# Substitutions in a minibinder against antibiotic biosynthesis monooxygenase

The target was an antibiotic biosynthesis monooxygenase from Burkholderiales, or possibly one domain of it.

Target sequence: MTPGCTIIGNIHGRPEKREALLALLQTFITPTRQEPGCIEYQFHVSAGDPNHFMFYENWDSREVLAQHLAMPYLQPMIEREHELLARPVHIVHFEMLAPLQAVHPTDAPDGTNRADR

Starting binder sequence: SSVAAYRQIFYELILELAAEGADIDVILYIYQTFYRIVFDYLTDPELSEEELIEELLRLFEEVREYFKAMGEEDLEKIVEKFEKRVIKEAKQ

Predicted structure:
């Protein structure tokens, strides 16, 4: 079984569009967390810049990540990026070198998107 | 030709490359580069549609040559198919 992969998605919004951008970005959370192979999908704002948002994402495999990138519910992001963002979306990819920490006492999820691998 | 048509071509390209097991690093490169090309075109009033098309075709050539160099003939053919769709769209 290959190690999972990590994505850091950086989003730099236009200050005057912050409310609209937040509303859009929040729509990605629930559907993404329900995708097969989504280990973790967390939405952050920079402590130092209220218009810099970040998605921290852990995926079971490169294949499931590729399928995620093509999901229709993400299309509004690319369609509205020129309206909402100060610069293009910036995605950084990392390979996990250490496995995710096991959950005590078992590491066997109950059938969620973290189902046994 | 509209940006929406080019976006649809790229979404379908990403789906087909993923289904055929293309390297995720190449898929991410295509995805992010397409975002940048479209963003630049829509935010810089000095960029023409012809320049947009040129950047898109340069992306397709780069990726097709990469797959050719890696011996990935099936993936190269997929990229060529979608490149032809961009060329056809650009003539409208």
């Amino acid at each position: 079984m290959t190690p999972g992969c990590t994505i850091i998605g950086n989003i730099h919004g236009r200050p005057e569009k912050r409310e609209a951008l937040l509303a859009l970005l929040q729509t990605f959370i629930t559907p993404t967390r329900q995708e097969p192979g989504c280990i973790e999908y967390q939405f952050h704002v920079s402590a130092g810049d209220p218009n810099h948002f970040m998605f921290y994402e852990n995926w079971d495999s490169r294949e499931v990540l590729a399928q995620h990138l093509a999901m229709p519910y993400l299309q509004p992001m690319i369609e509205r990026e020129h309206e909402l963002l100060a610069r293009p979306v910036h995605i950084v990819h990392f390979e996990m070198l250490a496995p995710l920490q096991a959950v005590h006492p078992t590491d066997a999820p109950d059938g969620t998107n973290r189902a046994d691998r | 030709s509209s940006v929406a048509a080019y976006r649809q071509i790229f979404y379908e390209l990403i789906l087909e490359l993923a289904a055929e097991g293309a390297d995720i690093d190449v898929i991410l490169y295509i995805y992010q580069t397409f975002y940048r090309i479209v963003f630049d075109y829509l935010t810089d009033p000095e960029l023409s549609e012809e320049e947009l098309i040129e950047e898109l075709l340069r992306l397709f050539e780069e990726v097709r040559e990469y797959f050719k160099a890696m011996g990935e003939e099936d993936l190269e053919k997929i990229v060529e198919k979608f490149e032809k769709r961009v060329i056809k769209e650009a003539k409208q």

All structures were computed, and every statement about binding was inferred from them without experimental measurement.

## R36K

Predicted affinity rose with R36K, in the binder's second helix, and this variant became the parent for the next step. Both arginine and lysine lay against P88 in a target loop. The substitution kept the positive charge on a slimmer side chain, but the unchanged contact did not explain the gain.

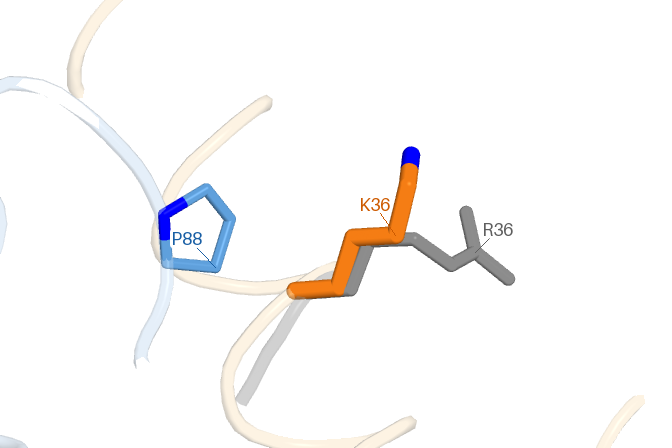
R36K beside target P88, with the old side chain in gray, the new one in orange and the target in blue. In every panel, a dashed line is a polar contact in that particular model; the text follows the consensus of the predictions, so the two can differ.

## S2T

S2T left predicted affinity essentially unchanged, and the parent was retained. Neither serine nor threonine made a persistent contact with the target from this loop position near the binder's N-terminus.

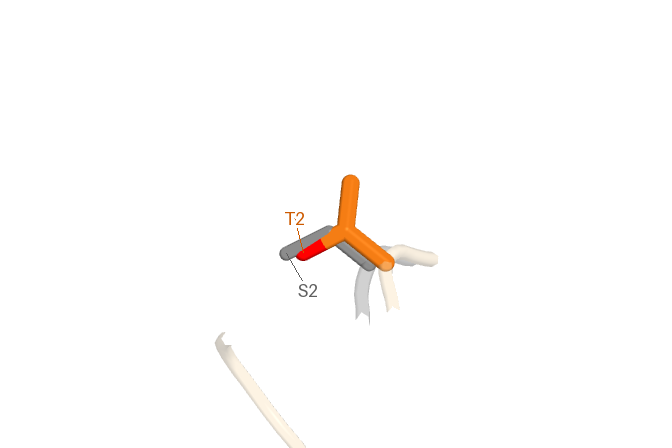
S2T, with no target residue near enough to be drawn.

## L28F

With L28F, in the second helix, predicted affinity fell sharply, and the substitution was discarded. Leucine had rested against target I7, L69 and H93, and phenylalanine additionally reached L65 and I91. However, binder A18, F34 and Y35 lost contact with target A66, I78 and M77, respectively. The larger ring may have held the binder away from the surrounding surface.

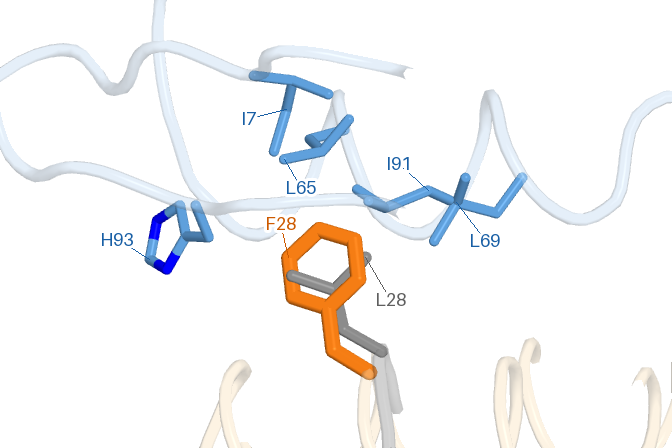
L28F among target I7, L65, L69, I91 and H93.

## Y31F

Y31F came out behind the parent in the prediction and was not kept. Without its hydroxyl, this second-helix ring still met target L69 and I91 and also reached I78. Binder F34 lost target I78, however, and binder Y35 lost target M77 and E81. The hydroxyl had shown no hydrogen bond to the target, so its contribution remained unclear.

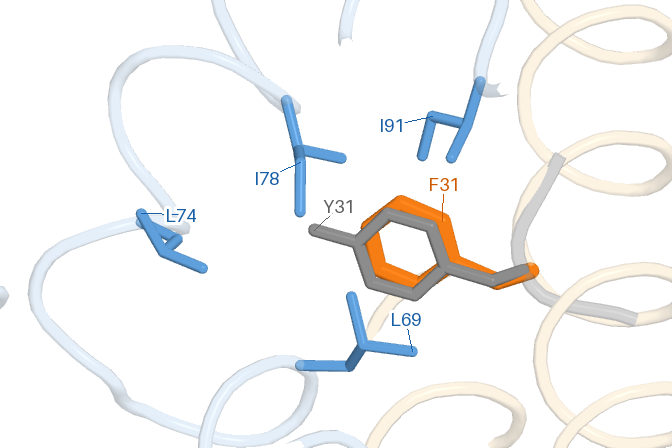
Y31F with target L69, L74, I78 and I91.

## L28I

Predicted affinity increased with L28I, which joined R36K in the parent. Isoleucine gave up leucine's contacts with target I7 and L69, kept H93 and gained I91. Its β-branched shape may have fitted the target strand carrying I91 and H93 more comfortably. Since phenylalanine had touched more of the target and fared much worse, fit appeared to matter more than reach.

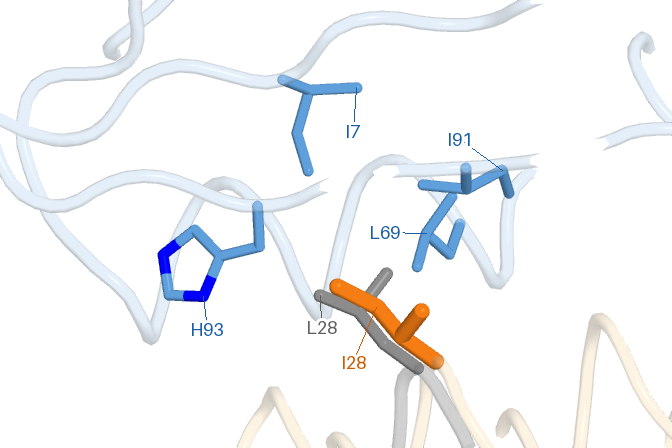
L28I with target I7, L69, I91 and H93.

## D23Y

D23Y, in the loop between the binder's first two helices, was predicted to be severely damaging and was dropped. Aspartate had formed a salt bridge with target R62, which tyrosine only grazed. The bridge from binder D25 to the same arginine also disappeared, as did some more distant contacts. This suggested that the positive charge of target R62 was best met by acidic side chains.

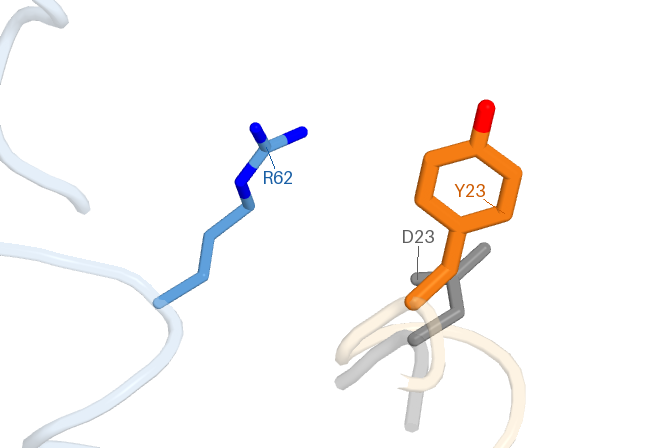
D23Y beside target R62.

## F39L

Predicted affinity was far lower with F39L, in the second helix, so the parent stood. Phenylalanine had spanned target E81, H82 and the loop from L85 to P88, with a backbone hydrogen bond to E81. Leucine retained only the packing against E81, H82 and P88. The binder also shifted, bringing its Y11 onto target A70 and its L15 onto target A66 and Q67. A smaller hydrophobic group was apparently unable to anchor this end of the interface.

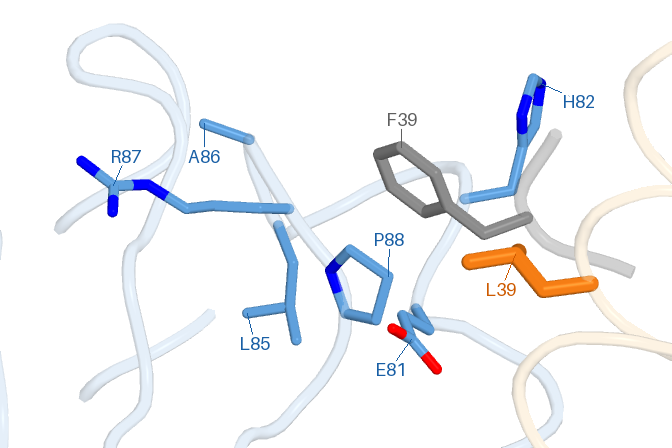
F39L with target E81, H82 and L85 to P88.

## F39I

F39I came out far behind in the prediction and was rejected. Isoleucine lost all of the ring's partners and touched only target I78. The binder moved again, and new interactions, including a salt bridge from its R7 to target E79, did not compensate. Like leucine, isoleucine probably lacked the breadth to cover the junction of target helix and loop.

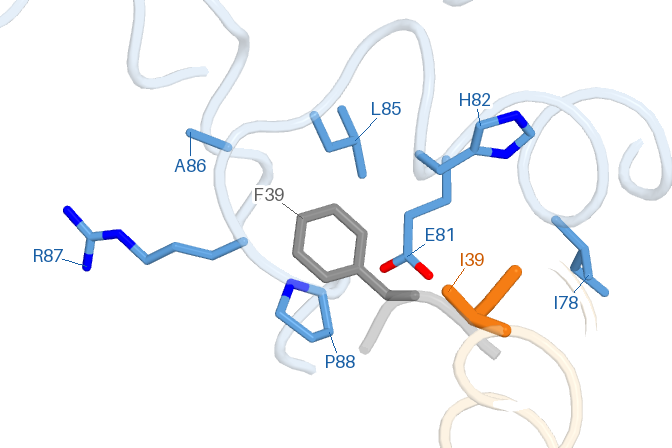
F39I with target I78, E81, H82 and L85 to P88.

## F39D

A large decrease in predicted affinity followed F39D, and phenylalanine stayed in the parent. Aspartate made a hydrogen bond to target H82 but preserved none of the ring's packing, and binder T43 parted from that histidine. A negative charge near target E81 may have added a penalty, although loss of the aromatic surface was the feature shared with F39L and F39I.

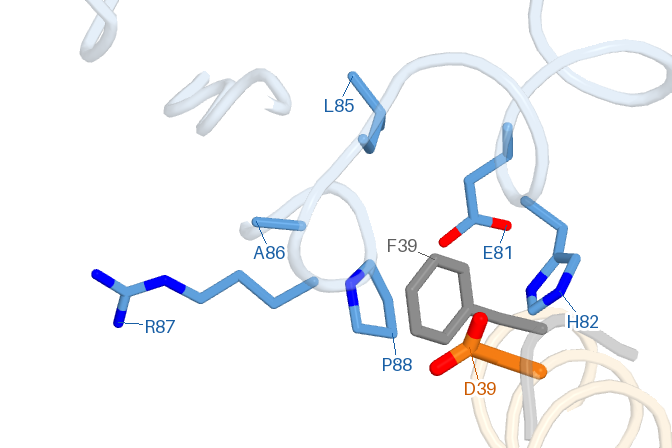
F39D with target E81, H82 and L85 to P88.

## I24T

Predicted affinity fell steeply with I24T, at the start of the second helix, and the substitution was set aside. Isoleucine had nestled against target R62, L65 and A66. Threonine added a hydrogen bond to the R62 backbone but no longer reached A66, while binder F10 and F34 both lost target I78. The polar bond seemed a poor exchange for nonpolar coverage of the target helix.

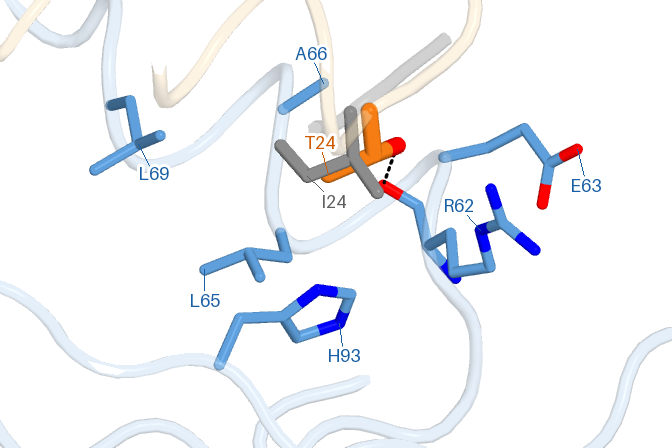
I24T with target R62, E63, L65, A66, L69 and H93.

## Y31M

Y31M lowered predicted affinity and was not carried forward. Methionine kept tyrosine's contact with target L69 but lost I91, and binder F10 and Y11 came away from target I78. A flexible chain may have bridged the target's helix and strand less effectively than a rigid ring.

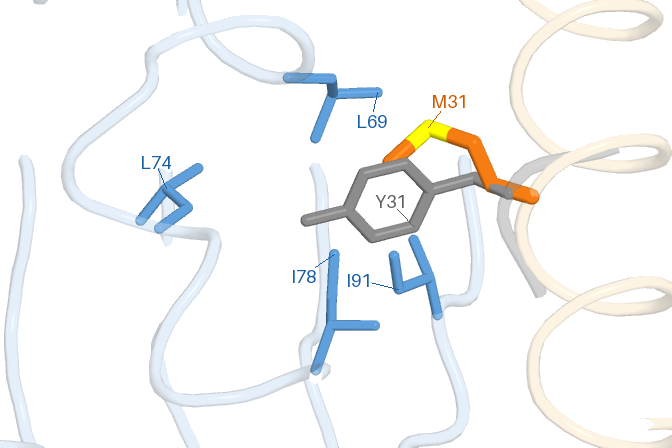
Y31M with target L69, L74, I78 and I91.

## Y11Q

In the first helix, Y11Q was predicted to be highly damaging, leaving the parent in place. Tyrosine had lain across target Q75, I78 and E79 and formed a hydrogen bond to E79. Glutamine bonded instead to Q75 and the backbone of A70, but no longer covered I78, which also lost binder F10 and F34. The new hydrogen bonds presumably could not replace the ring's hydrophobic packing.

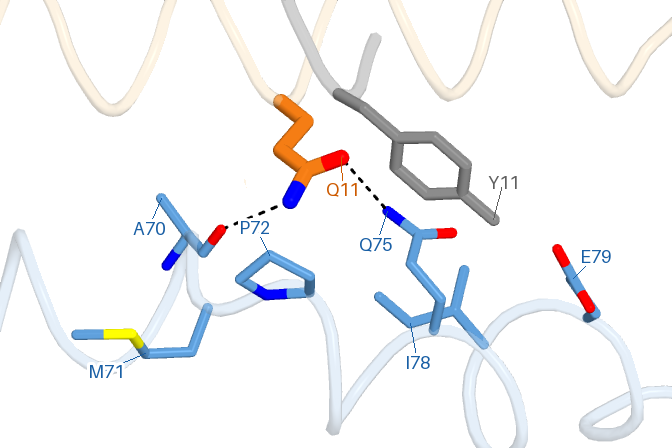
Y11Q with target A70, M71, P72, Q75, I78 and E79.

## A18G

Predicted affinity decreased greatly with A18G, in the first helix, so alanine was retained. Its methyl group had sat against target A66, whereas glycine only brushed E63 and A66. Binder Y11 also lost its hydrogen bond to target E79. Both the missing methyl and glycine's low helix propensity could have contributed.

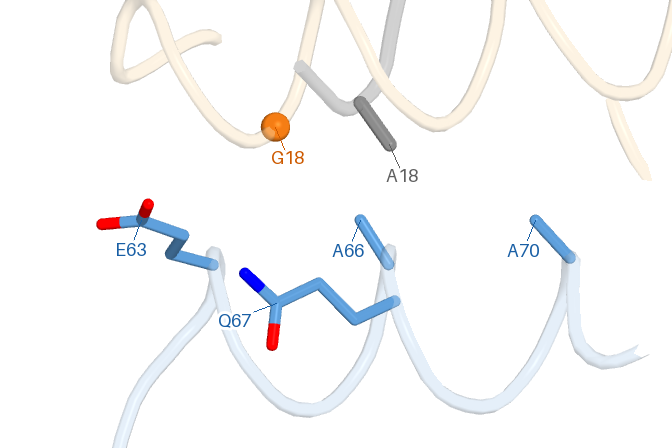
A18G with target E63, A66, Q67 and A70.

## Y35S

Y35S, in the second helix, came out ahead in the prediction and entered the parent alongside L28I/R36K. Tyrosine had contacted target M77, I78, E81 and V89, with a hydrogen bond to the I78 backbone. Serine replaced all this with a hydrogen bond to E81. Binder F34 also lost target I78, and binder F39 lost its backbone bond to target E81.

These losses made the gain hard to explain from contacts alone. Possibly the bulky ring had crowded the interface, while a small hydroxyl-bearing residue suited the nearby carboxylate.

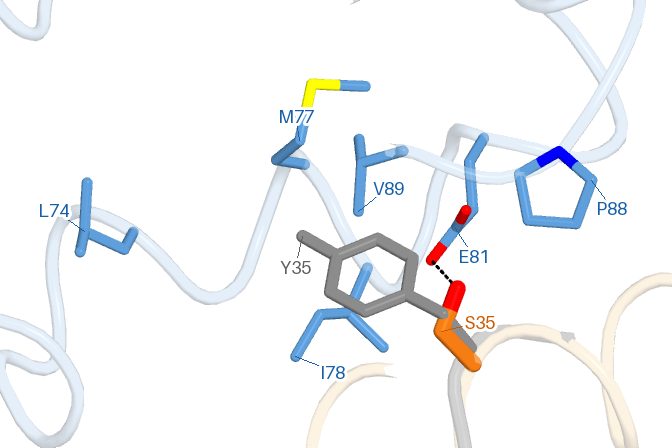
Y35S with target L74, M77, I78, E81, P88 and V89.

## Y31R

Against the new parent, predicted affinity was lower with Y31R, which was not adopted. Tyrosine by now contacted target L69, I78 and I91. Arginine kept I78 and formed a salt bridge with E81, but abandoned L69 and I91, and binder K36 lost target P88. The charge pair apparently did not repay the loss of hydrophobic packing.

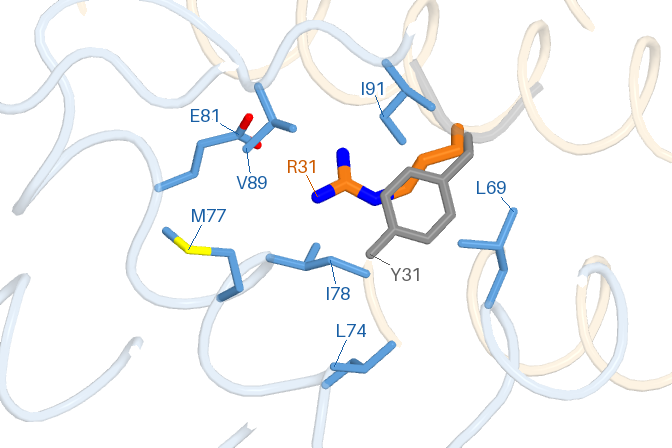
Y31R with target L69, L74, M77, I78, E81, V89 and I91.

## Y11F

Y11F was predicted to be tolerated, with no clear advantage, and the parent kept tyrosine. Phenylalanine lay against target Q75, I78 and E79 without the hydrogen bond to E79, while binder R7 gained bonds to the backbone of target I78 and E79. Taken with Y11Q, this step suggested that the ring mattered more than its hydroxyl, although the new bonds may have offset a loss.

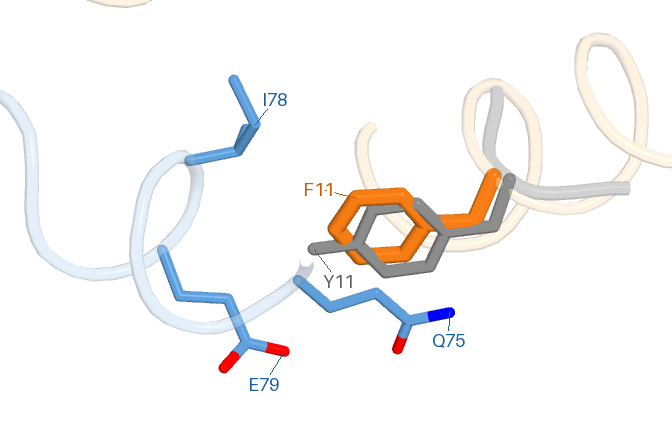
Y11F with target Q75, I78 and E79.

## L28I/Y35S/R36K

The best design overall carried L28I/Y35S/R36K. Its predicted affinity was far higher than that of the starting binder, and its interface was modelled with confidence.

Final binder sequence: SSVAAYRQIFYELILELAAEGADIDVIIYIYQTFSKIVFDYLTDPELSEEELIEELLRLFEEVREYFKAMGEEDLEKIVEKFEKRVIKEAKQ

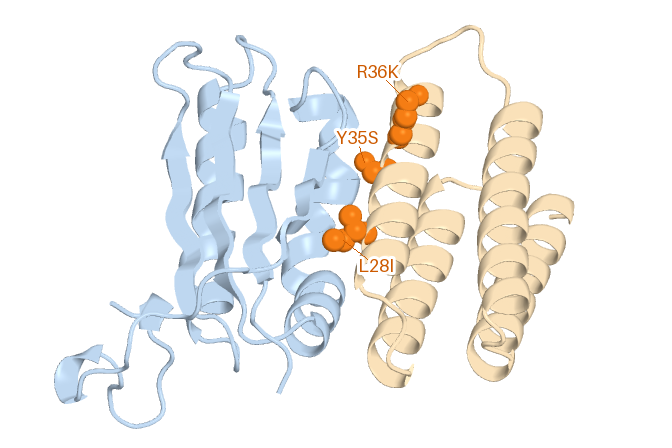
The final complex, with the target in pale blue, the binder in pale orange and the L28I/Y35S/R36K side chains as orange spheres.

The predictions favored a binder that laid aromatic rings on the target's nonpolar patches. Binder F39 covered the region from target E81 to P88, and neither aliphatic nor acidic replacements served. Binder position 11 accepted tyrosine or phenylalanine over target Q75 and I78. At binder position 31, facing target L69, I78 and I91, tyrosine was preferred to phenylalanine, methionine and arginine.

At the other end of the interface, the predictions favored acidic binder D23 against target R62, which binder D25 also engaged, with nonpolar binder A18 and I24 against target A66. Elsewhere the preferred binder residues were isoleucine at 28 against target I91 and H93, serine at 35 beside target E81, and lysine at 36 against target P88.

The changes to avoid, on these predictions, were a bulky ring at binder position 28, glycine at 18, loss of the charge at 23, and any exchange of hydrophobic packing for a hydrogen bond or salt bridge at 11, 24, 31 or 39.